Interviewer: The target is an RNase III domain-containing protein from Aureobasidium pullulans: MLAPQHQAKVERIEAILHYKTRKPEKAYIWEALQVAGSGHNMIGGRNVPVGNKRLALPGDAVMPVPMIEHWYNQGGALVDWDRVRQHHLSDGNLARVAIATGLTAEINCNPRQIVQPSVRMAANLLEALIGAVWLDSDGDMEAIKTVMFALGFGDVVDPADPEPQNQA

The starting minibinder is: MSEEEKEIEELKEIAKILLKAIEEKGPINKKFREDTIKAIKNPKYRRVLVKAMAEDLGLPPGGEEEYKKLGLSEEQWKIVDELLKED

Modelled complex:
Amino acid sequence: MLAPQHQAKVERIEAILHYKTRKPEKAYIWEALQVAGSGHNMIGGRNVPVGNKRLALPGDAVMPVPMIEHWYNQGGALVDWDRVRQHHLSDGNLARVAIATGLTAEINCNPRQIVQPSVRMAANLLEALIGAVWLDSDGDMEAIKTVMFALGFGDVVDPADPEPQNQA
Amino acid sequence: MSEEEKEIEELKEIAKILLKAIEEKGPINKKFREDTIKAIKNPKYRRVLVKAMAEDLGLPPGGEEEYKKLGLSEEQWKIVDELLKED
């Protein structure tokens, strides 16, 4: 169970992402907030000595998928996908999104330092948060679409489907 | 008028120019633009935000030709060049 001040950080992230943690311990999102040297080496029963860097890998893999789907559904040319990928998934754009939406304010850094995020740290945070949602949701792509829409990717991602409610 | 205060205000104008260039590469939605404009107003993050946008545009360190194409003045592109050469 997270300490109250750490749970509050996770809840602020959840509000920005429009995503509510589904597993009992907000462990994946809390892990996503860690940079190497934060002092939290064990989270949710996992050893995380490099902070959020492992979570960034699934995030990096997952994030293009709804964008590729949107591009495919729009009948895009191959050269258009390369342009969309370079424009939206660059470290610079990911960092801009993380800073502009306020995600970077919740980074848990080395307690001896209060530092502004670097471009790489901010981009890595965004990818780690996407990875955290992917793992917490057990691979729910509609949750990923909701998060990406909340972060401002709505021009390159189809909206998430609402939960089906079939009332006869 | 400190040199730091002058740079911070110039970074605000640079950020607006870079945002326009990003929008010209492809559409960004209204939320992207509004969030970015709000973030530009906060001097705490202005330097890293300008650096991030310059990197998003693919601007190389020492890329005077690329900077001129964006419409940056000589004073402005020197600031961007310094940011891109850091770290």

Designer: Every structure and binding outcome here is predicted, not measured.

Interviewer: Binder Val48, in helix 3, rests against target Ile99, Ser118 and Val119. Is complex formation favoured or disfavoured by V48M?

Designer: Disfavoured, in the prediction. Methionine keeps those partners and adds target Pro117, but binder Asn29 loses its hydrogen bond to the target's Gly152 backbone. The longer side chain may shift how the binder sits.

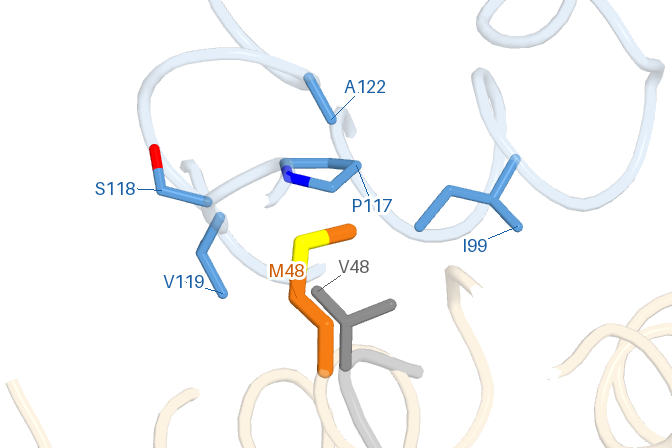
V48M, with the old side chain grey, the new one orange, and target residues including Ile99, Pro117 and Val119 blue. These views use one predicted model apiece and draw its polar contacts as dashes; the text follows the consensus of the predictions, so the two can differ.

Interviewer: Binder Ala52, a turn along, lies against target Gly92 and Val119. Does the A52Y variant lose affinity?

Designer: Yes, predicted affinity falls sharply, and no reliable binding pose emerges. Alanine against glycine suggests a close approach with little room for a ring.

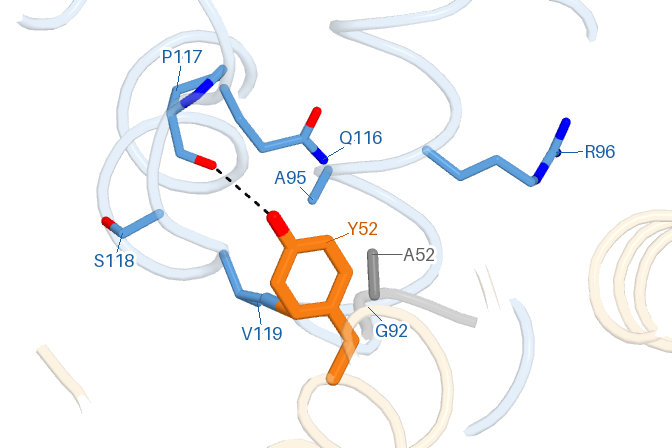
A52Y beside target Gly92, Ala95, Arg96 and Val119.

Interviewer: Binder Met53 leans on target Arg96. Would you keep the M53K variant or drop it?

Designer: Drop it; modelled binding suffers badly, leaving the binder's placement uncertain. Methionine can lie along arginine's hydrocarbon stem, whereas lysine probably brings charge repulsion.

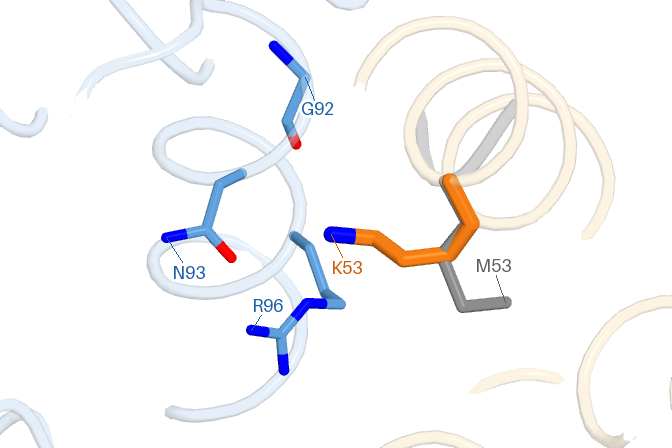
M53K overlaid on the earlier pose, with target Gly92, Asn93 and Arg96.

Interviewer: Binder Pro27, in a loop, only grazes target His88 and Asp155. Does P27F favour or disfavour the complex?

Designer: It favours the predicted complex, and this variant becomes the incumbent, the design that subsequent substitutions build on. Phe27 settles against target His87 and forms a backbone hydrogen bond with it, while binder Asp56 also bonds to that histidine. The ring plausibly covers surface that proline cannot reach.

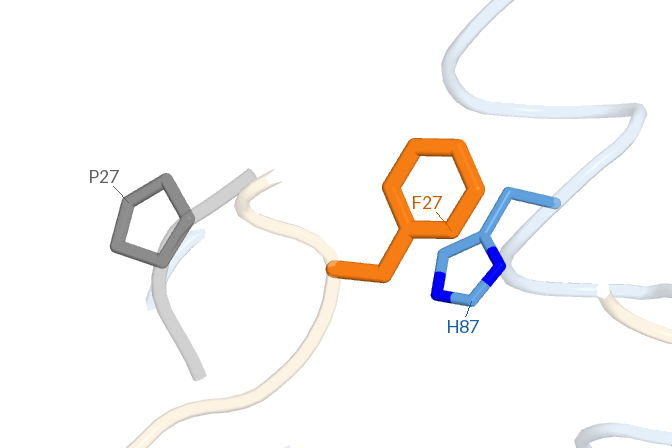
P27F beside target His87, with the old binder overlaid on the new pose.

Interviewer: Binder Ala39 touches target Ala100, while binder Asp56 hydrogen-bonds to target His87 and Ser90. Does the variant with A39S and D56F lose affinity?

Designer: Yes, a large loss is predicted, with no dependable pose. Phenylalanine cannot make aspartate's side-chain hydrogen bonds, a likely cost, though the serine may contribute.

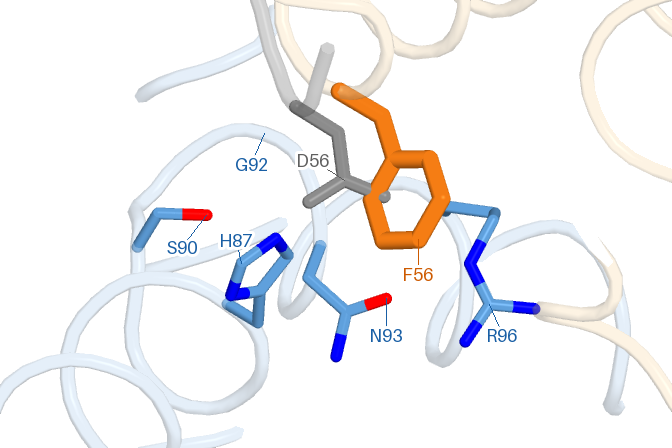
D56F among target His87, Ser90, Gly92 and Asn93.

Interviewer: Binder Lys31 hydrogen-bonds to the target's Ala150 backbone, and binder Ala52 meets target Gly92. Would you keep or drop K31E with A52G?

Designer: Drop the pair; computed binding is far weaker, and the pose is unresolved. Glutamate cannot donate lysine's hydrogen bond, and glycine removes a methyl group and tends to loosen helices. Either could be responsible.

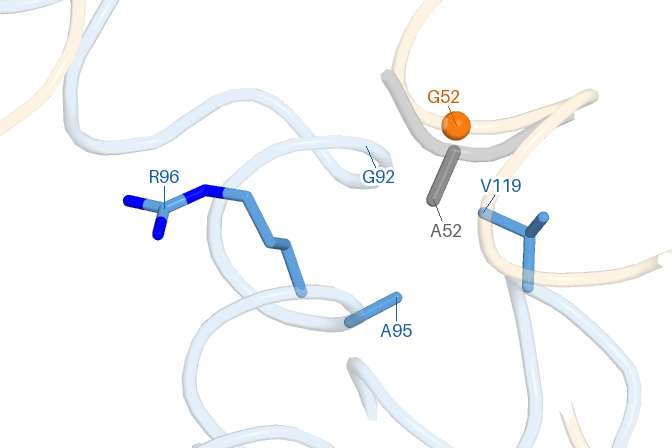
A52G near target Gly92, Ala95, Arg96 and Val119.

Interviewer: Binder Ala39 sits on target Ala100, and binder Tyr45 on target Ile99 and Pro117. Is association favoured or disfavoured by A39L with Y45I?

Designer: Strongly disfavoured in the model, which finds no convincing arrangement. Leucine may crowd a close contact, or isoleucine may fail to replace the ring's broad face.

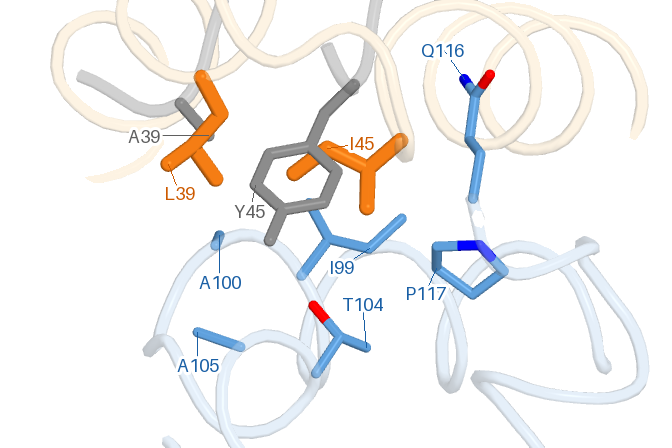
Y45I and A39L overlaid on the earlier pose, with target Ile99, Ala100 and Pro117.

Interviewer: Binder Phe32 contacts target Val97, Leu151, Gly152 and Phe153, and binder Asp56 bonds to target His87 and Ser90. Does combining F32T and D56N cost affinity?

Designer: No, predicted affinity rises greatly, making this the incumbent. Thr32 only brushes target Arg96, Leu151 and Gly152. Asn56 retains the bond to target Ser90 and stays against Gly92 and Asn93. Binder Ile28 and Asn29 gain packing on target Arg96 and Gly152, respectively. Removing the ring may let that loop settle, or a neutral amide may suit the polar patch better; the effects cannot be separated.

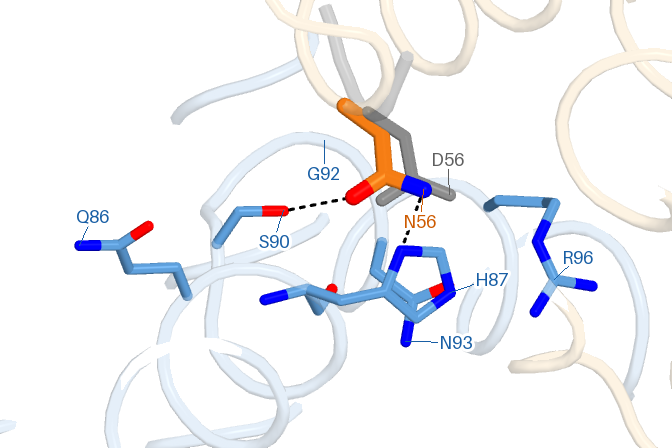
D56N among target His87, Ser90, Gly92 and Asn93.

Interviewer: Binder Ala52 contacts target Gly92 and Val119, and binder Glu55 skims that valine. Would you keep A52I with E55I?

Designer: Drop them; expected binding deteriorates severely, with no trustworthy pose. Crowding at position 52 would fit the tyrosine result, although E55I could also matter.

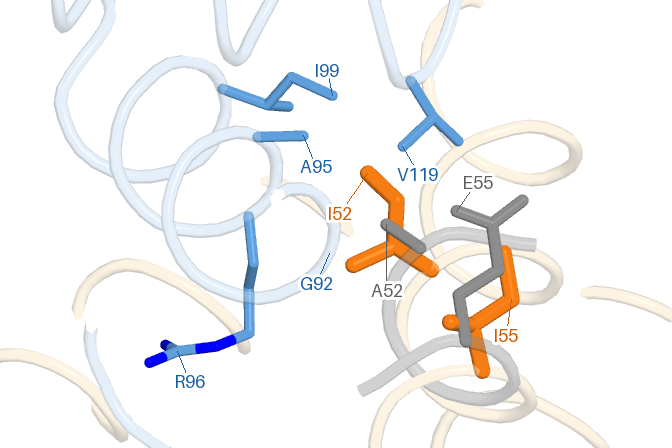
A52I and E55I facing target Gly92, Ala95 and Val119.

Interviewer: Binder Asn29 bonds to the target's Gly152 backbone, while binder Glu55 hardly reaches target Val119. Do N29S and E55H favour or disfavour the complex?

Designer: They heavily disfavour it in the prediction, and no clear interface remains. Serine may be too short to preserve the bond, but the histidine's share is unknown.

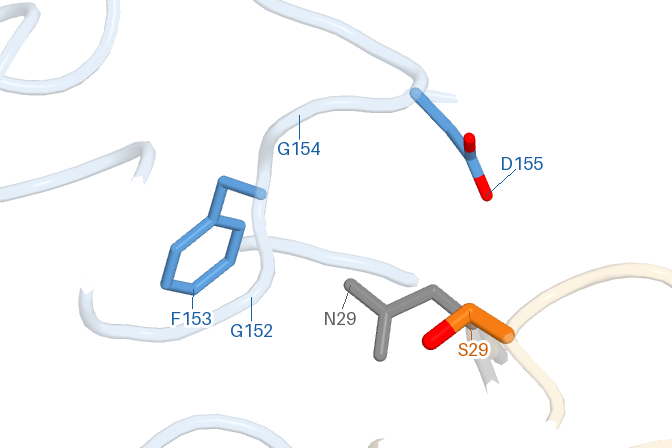
N29S overlaid on the earlier pose, beside target Gly152 through Asp155.

Interviewer: Binder Phe27 now lies against target Arg83, His87 and His88, and binder Leu49 against target Arg96 and Ile99. Does the variant with F27Y and L49E lose affinity?

Designer: Yes, computed affinity drops steeply, and the binder cannot be placed reliably. Burying glutamate against isoleucine is probably costly even with arginine nearby, though tyrosine's added hydroxyl might also interfere.

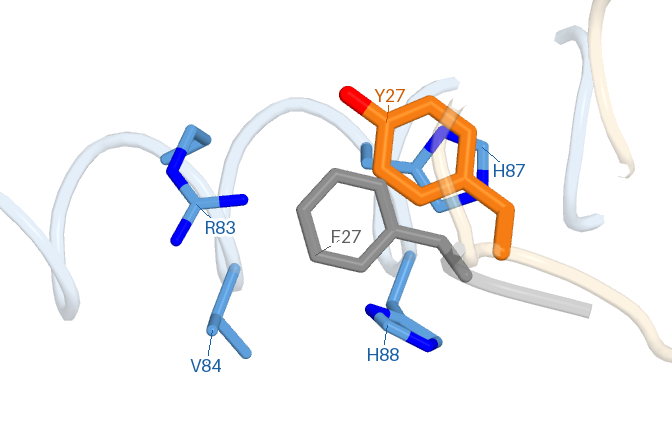
F27Y overlaid on the earlier pose, with target Arg83, His87 and His88.

Interviewer: Binder Thr36, in helix 2, touches and hydrogen-bonds to target Arg96. Keep T36F or drop it?

Designer: Drop it; predicted binding suffers greatly. Phe36 merely grazes target Ala100, the hydrogen bond disappears, and binder Ile28 also leaves target Arg96. The ring apparently sacrifices a polar contact for very little packing.

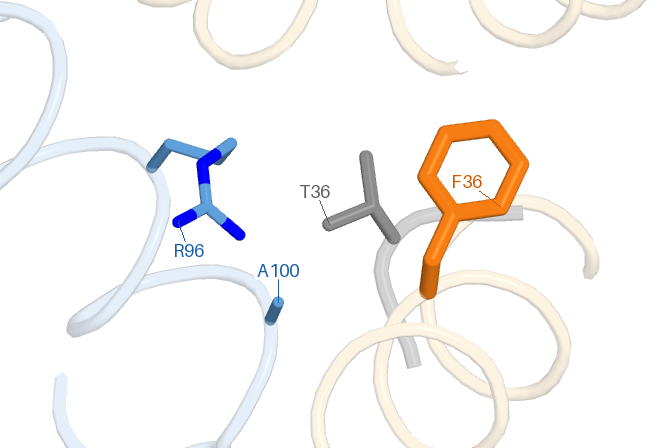
T36F beside target Arg96 and Ala100.

Interviewer: Binder Ile28 rests on target Arg96, while binder Arg46 has no consistent target contact. Is complex formation favoured or disfavoured by I28K with R46L?

Designer: Favoured, according to the model, so both join the incumbent. Lys28 only just reaches target Asp155, but binder Asn29 now touches and hydrogen-bonds to that aspartate, and binder Lys31 meets target Gly152. Lysine's charge may draw the loop towards the aspartate, or Leu46 may help indirectly; neither is tested alone.

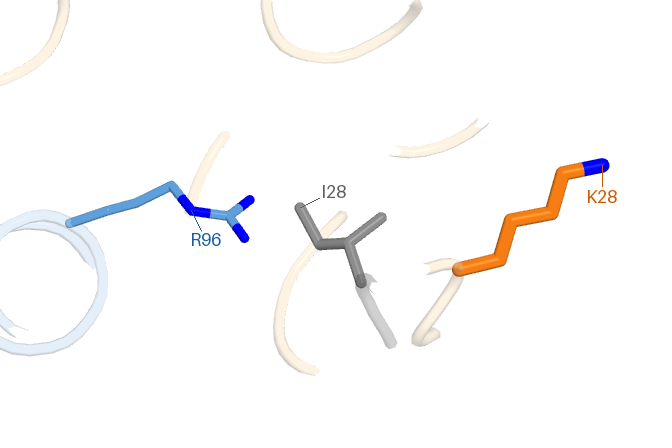
I28K with target Arg96.

Interviewer: Binder Lys51 and Ala52 both contact target Val119, with the alanine also on target Gly92. Does the variant with K51R and A52T lose affinity?

Designer: Yes, the predicted loss is large. Arg51 keeps the valine contact, while Thr52 meets target Ala95, Arg96 and Val119 but leaves Gly92. Its branched side chain may disturb the close fit, although arginine cannot be cleared.

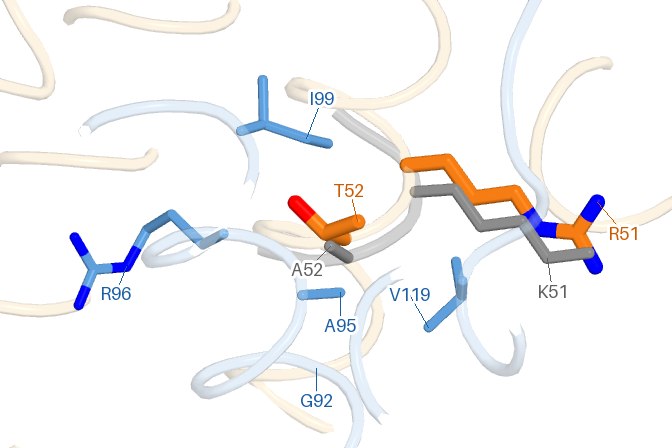
A52T and K51R near target Gly92, Ala95, Arg96 and Val119.

Interviewer: Binder Phe27 covers target Arg83, His87 and His88, and binder Met53 lies along target Arg96. Would you keep F27E with M53W?

Designer: Drop them; modelled binding is much poorer, without a credible pose. Glutamate gives up aromatic packing, and tryptophan may be too bulky to replace flexible methionine. Either might explain it.

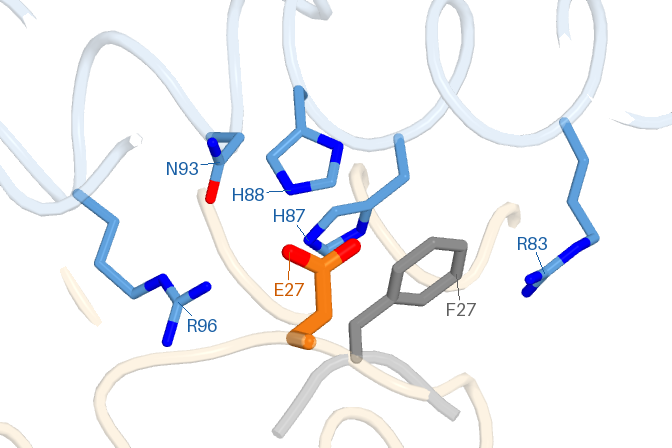
F27E overlaid on the earlier pose, with target Arg83, His87 and His88.

Interviewer: Binder Ile22 lightly touches target His87 and Arg96, and binder Val48 contacts target Ile99, Pro117 and Val119. Do I22L and V48M favour or disfavour association?

Designer: They strongly disfavour it in the prediction, leaving the pose uncertain. V48M is suspect because it hurts the starting design on its own, but the larger loss could reflect I22L or the changed background.

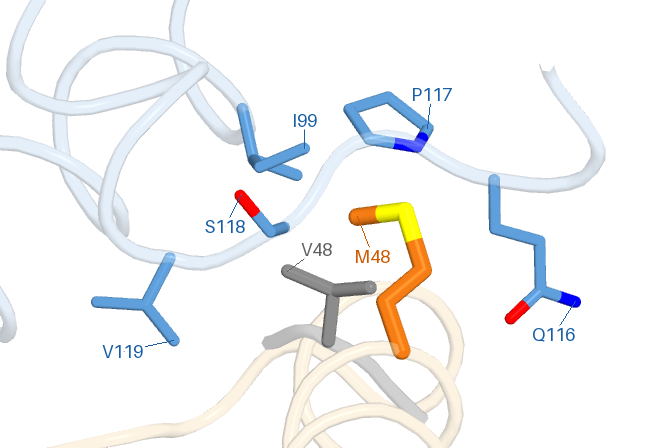
V48M among target Ile99, Pro117 and Val119.

Interviewer: Binder Tyr45 spans target Ile99, Thr104 and Pro117. Does the Y45Q variant lose affinity?

Designer: Yes, expected affinity falls a long way, and no firm pose is found. Glutamine probably lacks the flat surface needed to bridge these largely nonpolar side chains, as isoleucine would too.

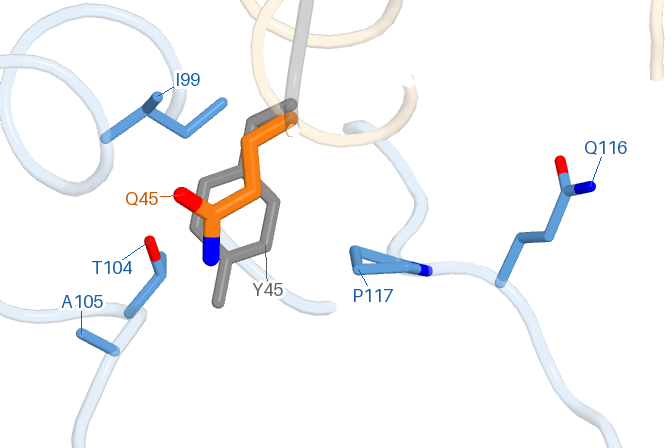
Y45Q near target Ile99, Thr104 and Pro117.

Interviewer: Binder Phe27 still sits against target Arg83, His87 and His88. Would you keep the F27L variant or drop it?

Designer: Drop it; predicted binding is far weaker. Leucine retains both target histidines but misses Arg83. Binder Asn29 also loses target Asp155, and binder Asn56 loses its bond to the target's His87 backbone. Phenylalanine's shape seems to position the surrounding interface in a way hydrophobicity alone cannot.

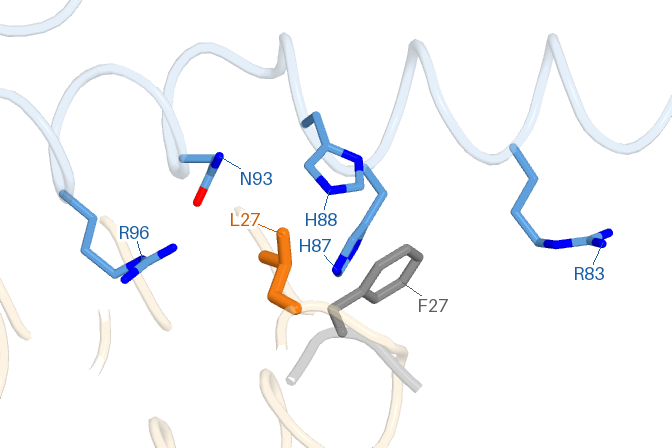
F27L beside target Arg83, His87 and His88.

Interviewer: Which design ranks highest overall?

Designer: The incumbent carrying P27F, I28K, F32T, R46L and D56N, predicted to bind far better than the start, with a confidently modelled interface: MSEEEKEIEELKEIAKILLKAIEEKGFKNKKTREDTIKAIKNPKYLRVLVKAMAENLGLPPGGEEEYKKLGLSEEQWKIVDELLKED

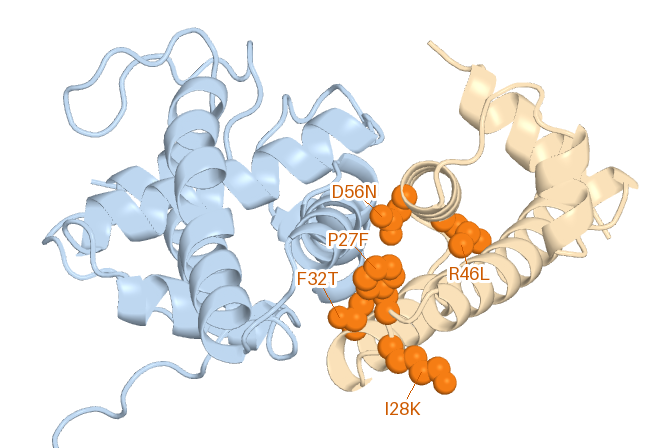
The final complex, with the target pale blue, the binder pale orange and side chains that differ from the start as orange spheres.

Interviewer: What does this target want from a binder?

Designer: The predictions favour a closely fitted nonpolar face on binder helix 3, with Val48, Leu49, Ala52 and Met53 covering target Gly92, Arg96, Ile99 and Val119. Alanine looks the best size at 52, since every variant replacing it fares far worse, though only tyrosine is tested alone. Two binder aromatics flank that face: Phe27 on target Arg83, His87 and His88, and Tyr45 on target Ile99, Thr104 and Pro117.

Around them, the predictions favour compact polar residues. Binder Asn56 bonds to target His87 and Ser90, binder Thr32 to the target's Gly152 backbone, and binder Asn29 to target Asp155, although the evidence for each comes from paired substitutions.

They argue against extra bulk at binder positions 36, 48 and 52, against lysine at 53 and probably glutamate at 49, and against giving up either flanking ring.